# Shaping a minibinder against Cmr5

A tyrosine on a helix near the C-terminus of Cmr5 meets two binder helices at once, in a patch of aromatic and aliphatic side chains bordered by charged ones. Cmr5, our target, is a subunit of type III-B CRISPR complexes.

Target sequence: MLNLDYICIEIGQSMPKGKDPQNDIRKAIGVLREDGVYAMFLWLEDKDKEIKQKLIKLLNKDEIKQYLLNNSESFNKDNFNKFCEQLKNIAADLDKLLFAKKILERTLTYALYHAKIGEKNG

Starting minibinder, 76 residues: SEAELEEEIARLKEMIESMFAMLKIFLGDNEKVAKYEAEFNKIKASGSSSEEMIEQLEDLAVPVYELLSKVIKASQ

Co-folded model of the target and the binder:
Amino acid sequence: MLNLDYICIEIGQSMPKGKDPQNDIRKAIGVLREDGVYAMFLWLEDKDKEIKQKLIKLLNKDEIKQYLLNNSESFNKDNFNKFCEQLKNIAADLDKLLFAKKILERTLTYALYHAKIGEKNG
Amino acid sequence: SEAELEEEIARLKEMIESMFAMLKIFLGDNEKVAKYEAEFNKIKASGSSSEEMIEQLEDLAVPVYELLSKVIKASQ
Repeated sequence: MLNLDYICIEIGQSMPKGKDPQNDIRKAIGVLREDGVYAMFLWLEDKDKEIKQKLIKLLNKDEIKQYLLNNSESFNKDNFNKFCEQLKNIAADLDKLLFAKKILERTLTYALYHAKIGEKNG
Repeated sequence: SEAELEEEIARLKEMIESMFAMLKIFLGDNEKVAKYEAEFNKIKASGSSSEEMIEQLEDLAVPVYELLSKVIKASQ
């Protein structure tokens, strides 16, 4: 998990900063915890596509996508319907779903802390 | 619920421990890191309510993350 936490921090640091992104990150964490991975991505597609794209970039890191996907596949960043199909395939495997939820939640938490530092220093 | 609070506490502890592990890799023995670790241990031993524990852990996590983020950026 140590190498994966480094990746989560890198992606978290790349997320947009400010009050509005901070609120969207906080809400995304809530949706992820209450309703799961698929629901969170649906919410982000509607509410904050920049955060969505950063999370897809996270999932496409080699260490993560090689576990979640078969055969050298990548998560589709350009076609949301195809991305959702890929998420549904992951949901059939509980271990992969739980891993994805954990890594997504951790990344969003690091992003929230990073946004808090910007707010404090701003 | 109490179960949700305990789950949040477990997540915060795991994340803070991971940040300390990374800081030790980057900085080795470091007085500032040692002070944060002492505070972390104090919070864990405090006997605080779940709500107080979450607040204290979050208050610690932010400056620990700030130090780590600076060290990571300096290494890039």

Every structure and change in binding described here is a computational prediction, not an experimental observation.

That tyrosine is the target's Tyr113, and its neighbors include Tyr110, His114 and Ile117. The binder lays helices 1 and 3 across them, reaching the target's Leu2, Tyr6 and Ile9 on one side and its Arg33, Glu105 and Arg106 on the other. Mutations are always in the binder, and each design is made from and compared with the best so far, called the parent.

## Glu14Asp

Glu14, on binder helix 1, forms salt bridges with the target's Lys102 and Arg106. With Glu14Asp in place, the target is predicted to be engaged better than by the parent.

Aspartate keeps both bridges, and elsewhere binder Ser69 gains a hydrogen bond to the target's Gln13. The shorter side chain may supply the same charge with less flexibility to lose on binding. This design becomes the parent.

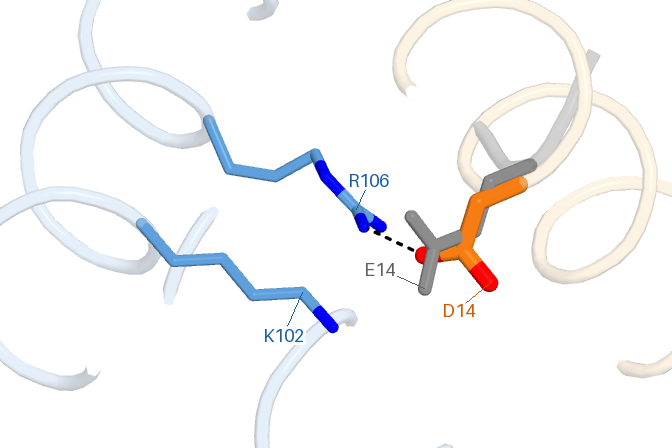
Glu14Asp beside the target's Lys102 and Arg106, with the old side chain in gray, the new one in orange and target residues in blue. These views use one predicted model apiece and draw its polar contacts as dashes; the description keeps to bonds found in a majority of the models.

## Arg11Gln/Phe26Met/Ile72Val

On helix 1, Arg11 pairs with the target's Glu105 while lying near its like-charged Arg33, and Phe26 grazes target Tyr6. Ile72, on helix 3, rests against target Tyr6 and Ile9. The variant's computed affinity, set against the parent, comes out far behind.

Gln11 only brushes the target's Lys102 and Arg106. Met26 settles against target Tyr6, but Val72 no longer reaches target Ile9. The lost salt bridge and thinner packing may both contribute.

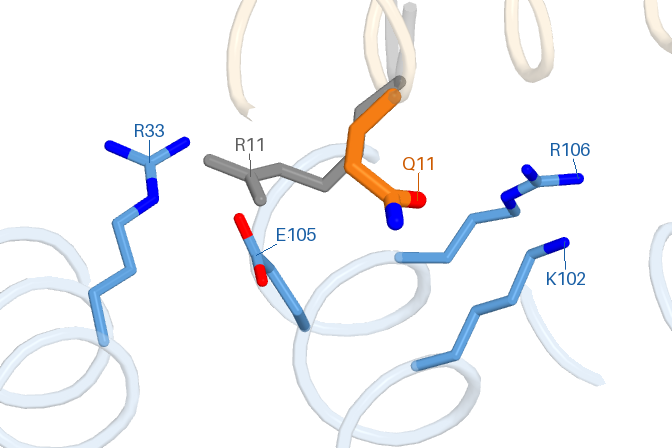
Arg11Gln with the target's Arg33, Lys102, Glu105 and Arg106.

## Arg11Tyr

Here Arg11, the partner of the target's Glu105, changes alone. Against the target, Arg11Tyr is expected to make for a much worse binder.

Tyr11 lies against the target's Glu105 and Thr109, hydrogen bonding to Thr109 and to the backbone of Glu105. In this parent, those contacts apparently fail to repay the loss of the charge pair.

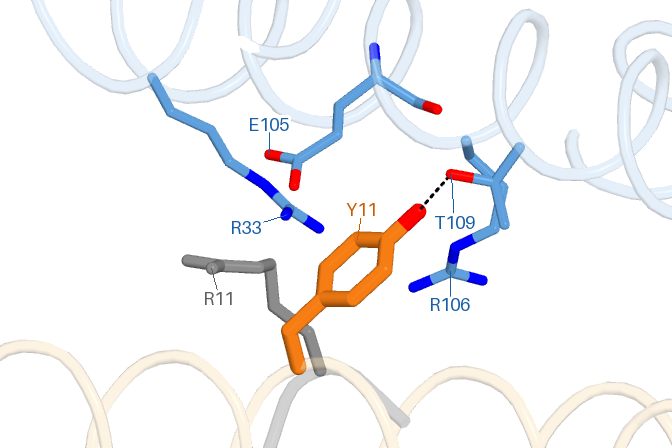
Arg11Tyr among the target's Arg33, Glu105, Arg106 and Thr109.

## Met15Glu/Ser69Leu/Ile72Phe

Met15, on helix 1, nestles among the target's Arg106, Thr109, Tyr110 and Tyr113. On helix 3, Ser69 bonds to target Gln13, and Ile72 covers target Tyr6 and Ile9. With these mutations in place, modelled binding is far weaker than the parent's.

No reliable bound arrangement emerges, so the new contacts are unknown. Burying a charge at position 15 is a plausible cost, as is the added bulk on helix 3.

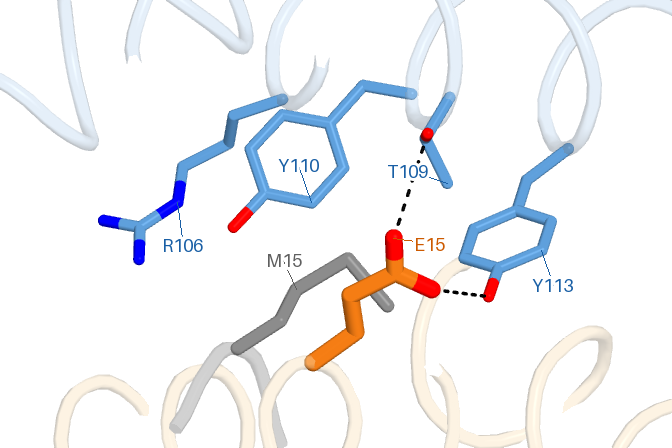
Met15Glu with the target's Arg106, Thr109, Tyr110 and Tyr113.

## Leu12Phe/Asp14Gly/Met19Arg

Along helix 1, Leu12 skims the target's Tyr113, Asp14 pairs with its Lys102 and Arg106, and Met19 leans on its Tyr110. The predicted affinity of this variant falls far short of the parent's.

The binder cannot be placed with confidence. Glycine removes a charge and tends to loosen helices, while arginine brings a charge to a nonpolar contact, so there is more than one possible cause.

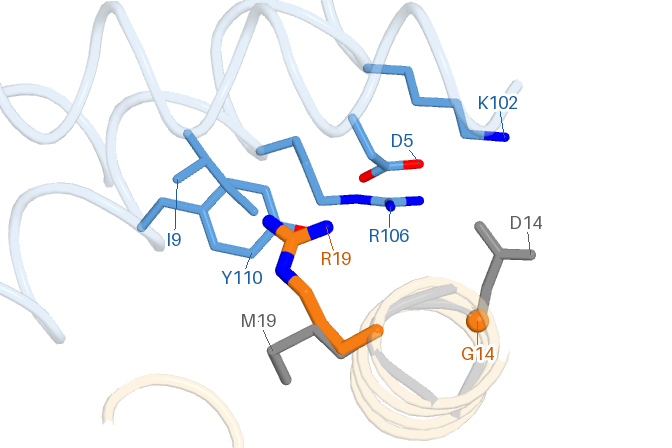
Met19Arg and Asp14Gly, laid onto the parent's pose, with the target's Asp5, Ile9, Lys102, Arg106 and Tyr110.

## Ser18Ala/Ile25Ala/Tyr65Gln

On helix 1, Ser18 hydrogen bonds to the target's Asp5, and Ile25 just reaches its Leu2. Tyr65, on helix 3, fits among the target's Ile9, Tyr110, Tyr113, His114 and Ile117, with hydrogen bonds to Gln13 and His114. Together, the mutations make for a far worse predicted binder.

Gln65 holds only target Tyr110, through packing and a backbone hydrogen bond. Ala18 hardly meets the target, and Ala25 makes no lasting contact. Losing the broadly connected ring probably matters, though this design does not isolate it.

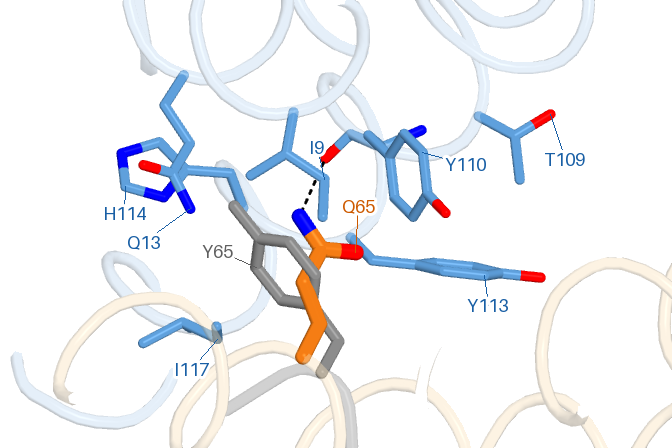
Tyr65Gln amid the target's Ile9, Gln13, Tyr110, Tyr113, His114 and Ile117.

## Glu8Trp/Ala21Tyr/Glu66Gln

On helix 1, Glu8 forms a salt bridge with the target's Arg33, and Ala21 sits against its Leu2. Glu66, on helix 3, touches target Ile117. With all three replaced, the target is engaged far less well in the model than by the parent.

Trp8 finds no stable partner, Tyr21 only grazes target Leu2, and Gln66 keeps the contact with target Ile117. The large rings seem to add little in exchange for the missing salt bridge.

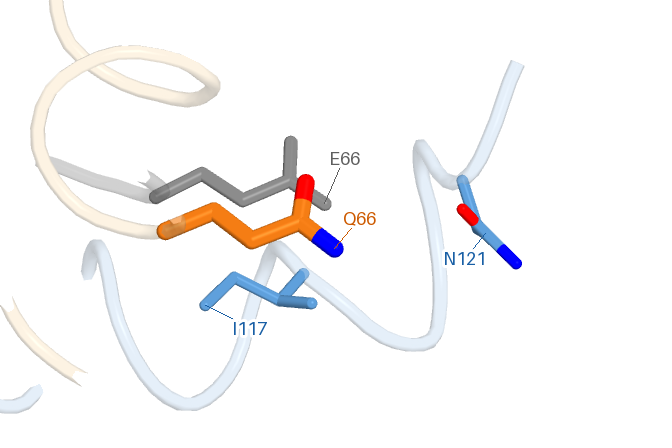
Glu66Gln near the target's Ile117 and Asn121.

## Met15Val

Met15 spans the target's Arg106, Thr109, Tyr110 and Tyr113. The computed affinity of the Met15Val variant, set against the parent, comes out about even.

Valine keeps all of these neighbors except Thr109, and binder Ser18 switches its hydrogen bond from the target's Asp5 to its Arg106. A compact nonpolar side chain appears to be enough here. The parent stays as it is.

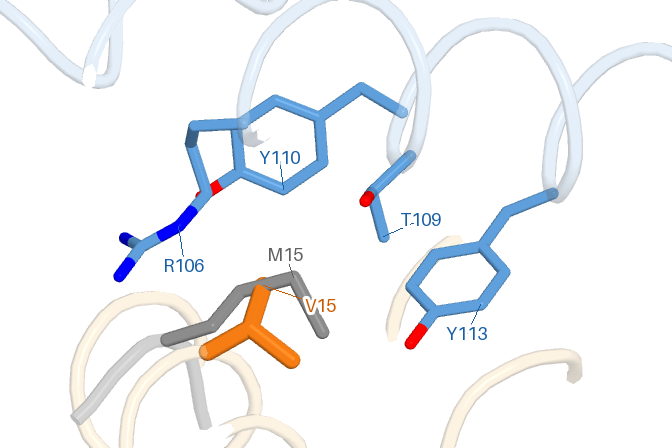
Met15Val against the target's Arg106, Thr109, Tyr110 and Tyr113.

## Glu8Tyr/Met15Val/Ile72Val

The same valine now comes with mutations at Glu8, the partner of target Arg33, and Ile72, which bridges target Tyr6 and Ile9. This combination is predicted to make for a much poorer binder.

Tyr8 lies against the target's Arg33 without a salt bridge, Val15 touches its Arg106, Thr109 and Tyr113, and Val72 keeps only its Ile9. Since Met15Val alone changes little, suspicion falls on positions 8 and 72.

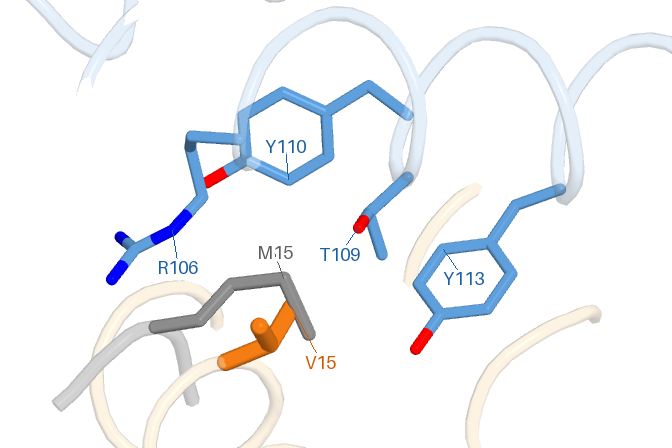
Met15Val in this combination, with the target's Arg106, Thr109, Tyr110 and Tyr113.

## Ala21Leu/Met22Gly/Tyr65Met

Ala21 touches the target's Leu2, and neighboring Met22 stretches over its Asp5, Tyr6 and Ile9. Tyr65 occupies the patch around target His114. With these mutations in place, predicted engagement drops far below the parent's.

The binding pose is too uncertain to read contacts from. Glycine has no side chain to pack, and methionine lacks tyrosine's ring and hydroxyl, so both helices may lose their grip.

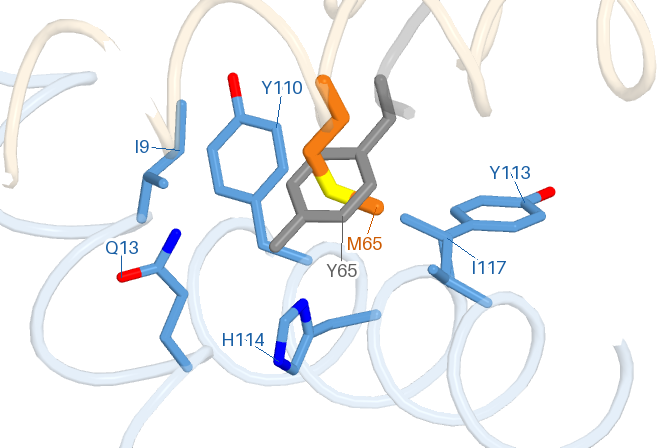
Tyr65Met with the target's Ile9, Gln13, Tyr110, Tyr113, His114 and Ile117.

## Glu8Met/Met15Lys/Ser69Asn

Glu8 pairs with the target's Arg33, Met15 lies between its Arg106 and the central tyrosines, and Ser69 bonds to its Gln13. The variant's modelled affinity trails the parent's by a wide margin.

Again no trustworthy pose appears. Removing an acid and adding a lysine plausibly works against a surface that carries arginines of its own.

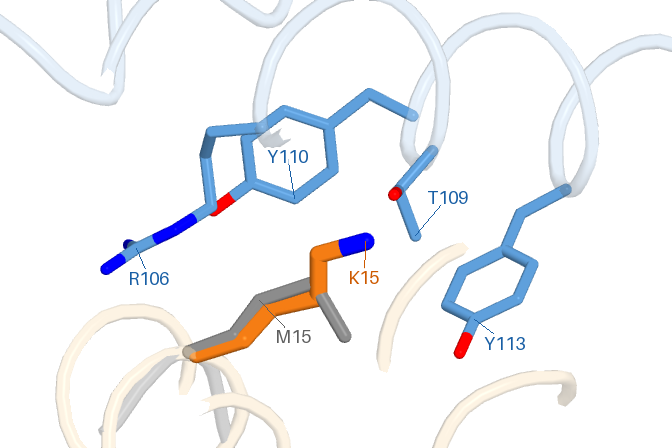
Met15Lys, laid onto the parent's pose, with the target's Arg106, Thr109, Tyr110 and Tyr113.

## Tyr65Asp

This design changes only Tyr65, whose contacts run from the target's Ile9 and Gln13 to its Tyr110, Tyr113, His114 and Ile117. Against the target, Tyr65Asp makes for a far worse binder in the prediction.

Asp65 touches and hydrogen bonds to target His114 alone. Elsewhere, binder Ile72 loses target Ile9, and binder Asp14 loses target Lys102. As with glutamine, a surviving hydrogen bond seems no substitute for a ring that fills the space.

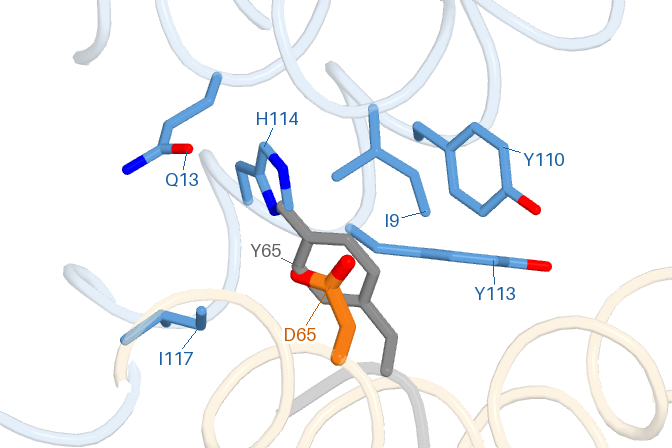
Tyr65Asp among the target's Ile9, Gln13, Tyr110, Tyr113, His114 and Ile117.

## Gln56Ala

Gln56, on helix 3, has no persistent contact with the target. With Gln56Ala in place, the target is expected to be engaged about as well as by the parent.

Alanine makes no lasting contact either, which likely explains the indifference. The mutation is not carried forward.

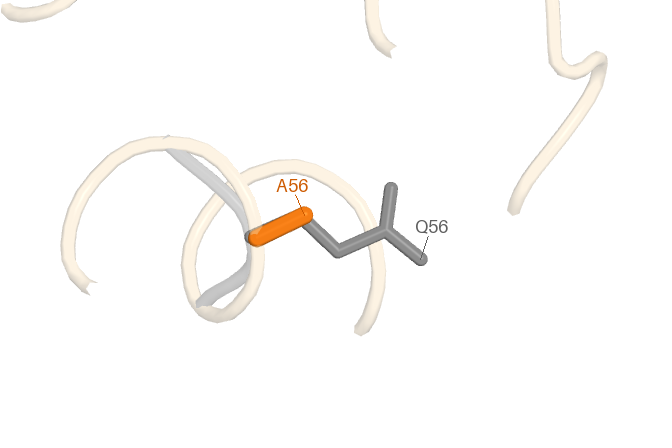
Gln56Ala, with no target residue close enough to be drawn.

## Arg11Tyr/Met15Val/Phe26Met

Arg11 pairs with the target's Glu105, Met15 covers its Arg106, Thr109, Tyr110 and Tyr113, and Phe26 brushes its Tyr6. The predicted affinity of this variant, set against the parent, comes out ahead.

Tyr11 again packs and hydrogen bonds with the target's Glu105 and Thr109. Val15 touches target Arg106, Thr109 and Tyr113, and Met26 rests on target Tyr6. Binder Ser18 trades target Asp5 for Arg106, while binder Asp14 gives up target Lys102.

Alone, Arg11Tyr is strongly unfavorable with the same contacts, so they do not explain the reversal. Perhaps the smaller valine, one helical turn away, lets the ring settle more comfortably, or Met26 adds useful packing. All three mutations join Glu14Asp in the new parent.

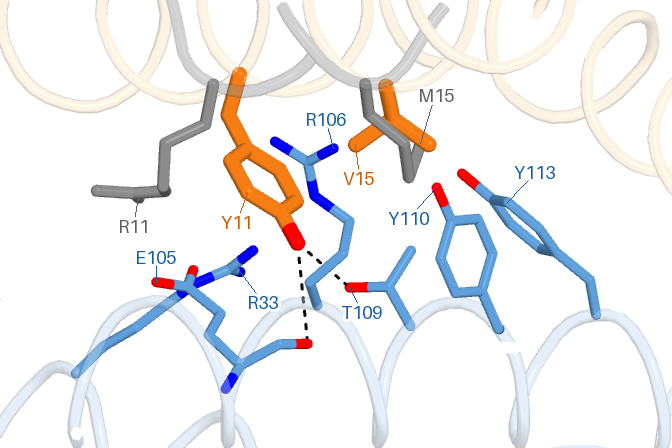
Met15Val and Arg11Tyr with the target's Arg33, Glu105, Arg106, Thr109, Tyr110 and Tyr113.

## Glu8Ile/Val15Ala/Ile72Met

Glu8 still pairs with the target's Arg33, Val15 meets its Arg106, Thr109 and Tyr113, and Ile72 covers its Tyr6 and Ile9. These mutations make for a much weaker computed binder.

Ile8 scarcely reaches target Arg33, and Ala15 retains only target Arg106, while Met72 preserves the old contacts. The broken salt bridge and reduced central packing are the likelier causes.

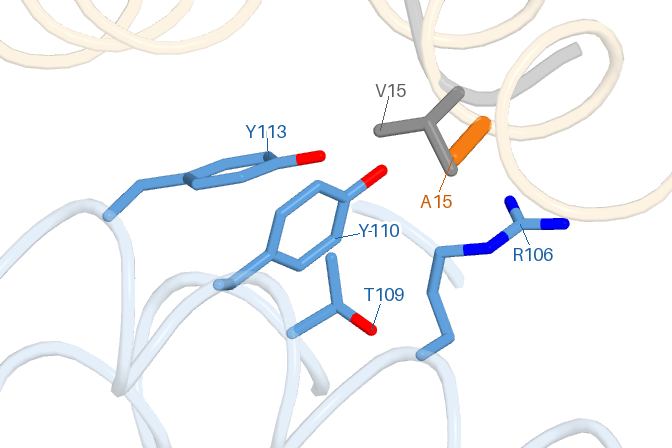
Val15Ala with the target's Arg106, Thr109, Tyr110 and Tyr113.

## Ile25Gln

In this parent, Ile25 lies against the target's Leu2. With Ile25Gln in place, the target is predicted to be engaged better than by the parent.

Gln25 keeps that contact and adds a hydrogen bond to the target's Tyr6. Glutamine probably suits this edge of the interface because its carbon stem can pack while its amide reaches a polar partner. The mutation is kept.

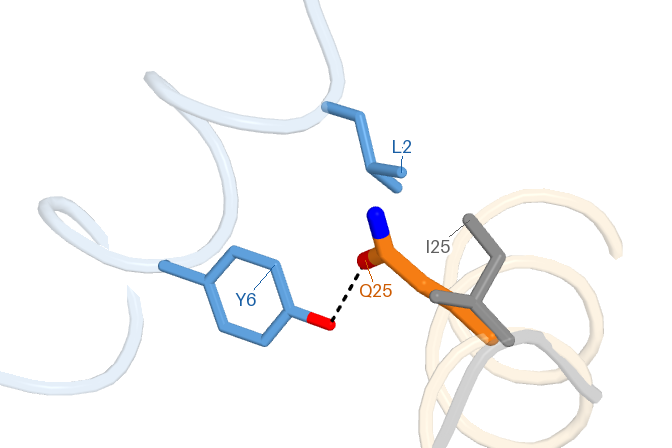
Ile25Gln beside the target's Leu2 and Tyr6.

## What Cmr5 wants from a binder

The best design overall is Arg11Tyr/Glu14Asp/Met15Val/Ile25Gln/Phe26Met. It has a confidently modelled interface and is predicted to bind far better than the starting design.

Final sequence: SEAELEEEIAYLKDVIESMFAMLKQMLGDNEKVAKYEAEFNKIKASGSSSEEMIEQLEDLAVPVYELLSKVIKASQ

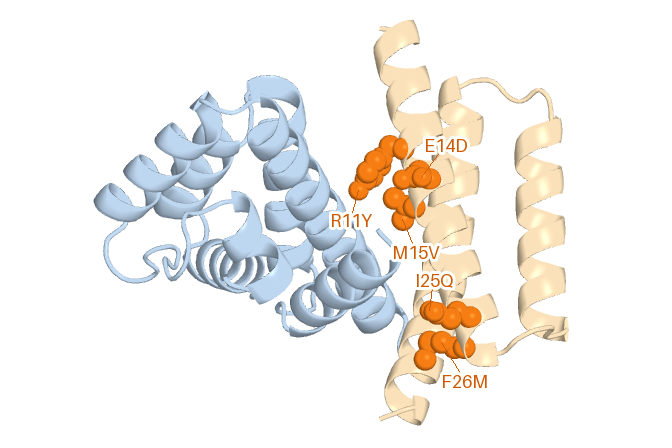
The whole final complex, with the target in pale blue, the binder in pale orange and the side chains that differ from the start as orange spheres.

At the center, the predictions favor tyrosine at binder position 65, set among the target's Tyr110, Tyr113, His114 and Ile117. They also favor a nonpolar residue at 15, either methionine or valine. The best design retains binder Met19, Met22 and Ile72 around this core, although these are only ever changed alongside other residues, so their individual worth is uncertain.

At the charged edge, the favored designs have glutamate at binder position 8 for the target's Arg33 and aspartate at 14 for its Arg106. At the opposite edge, glutamine at 25 and methionine at 26 meet the target's Tyr6. Binder position 11 depends on its setting: tyrosine is favored together with Val15 and Met26, but strongly disfavored on its own.

The predictions argue against replacing the ring at 65. With less certainty, since the evidence comes from combined mutations, they also argue against a charge at 15 or 19, alanine at 15, glycine along the binding face of helix 1, and giving up the acid at 8.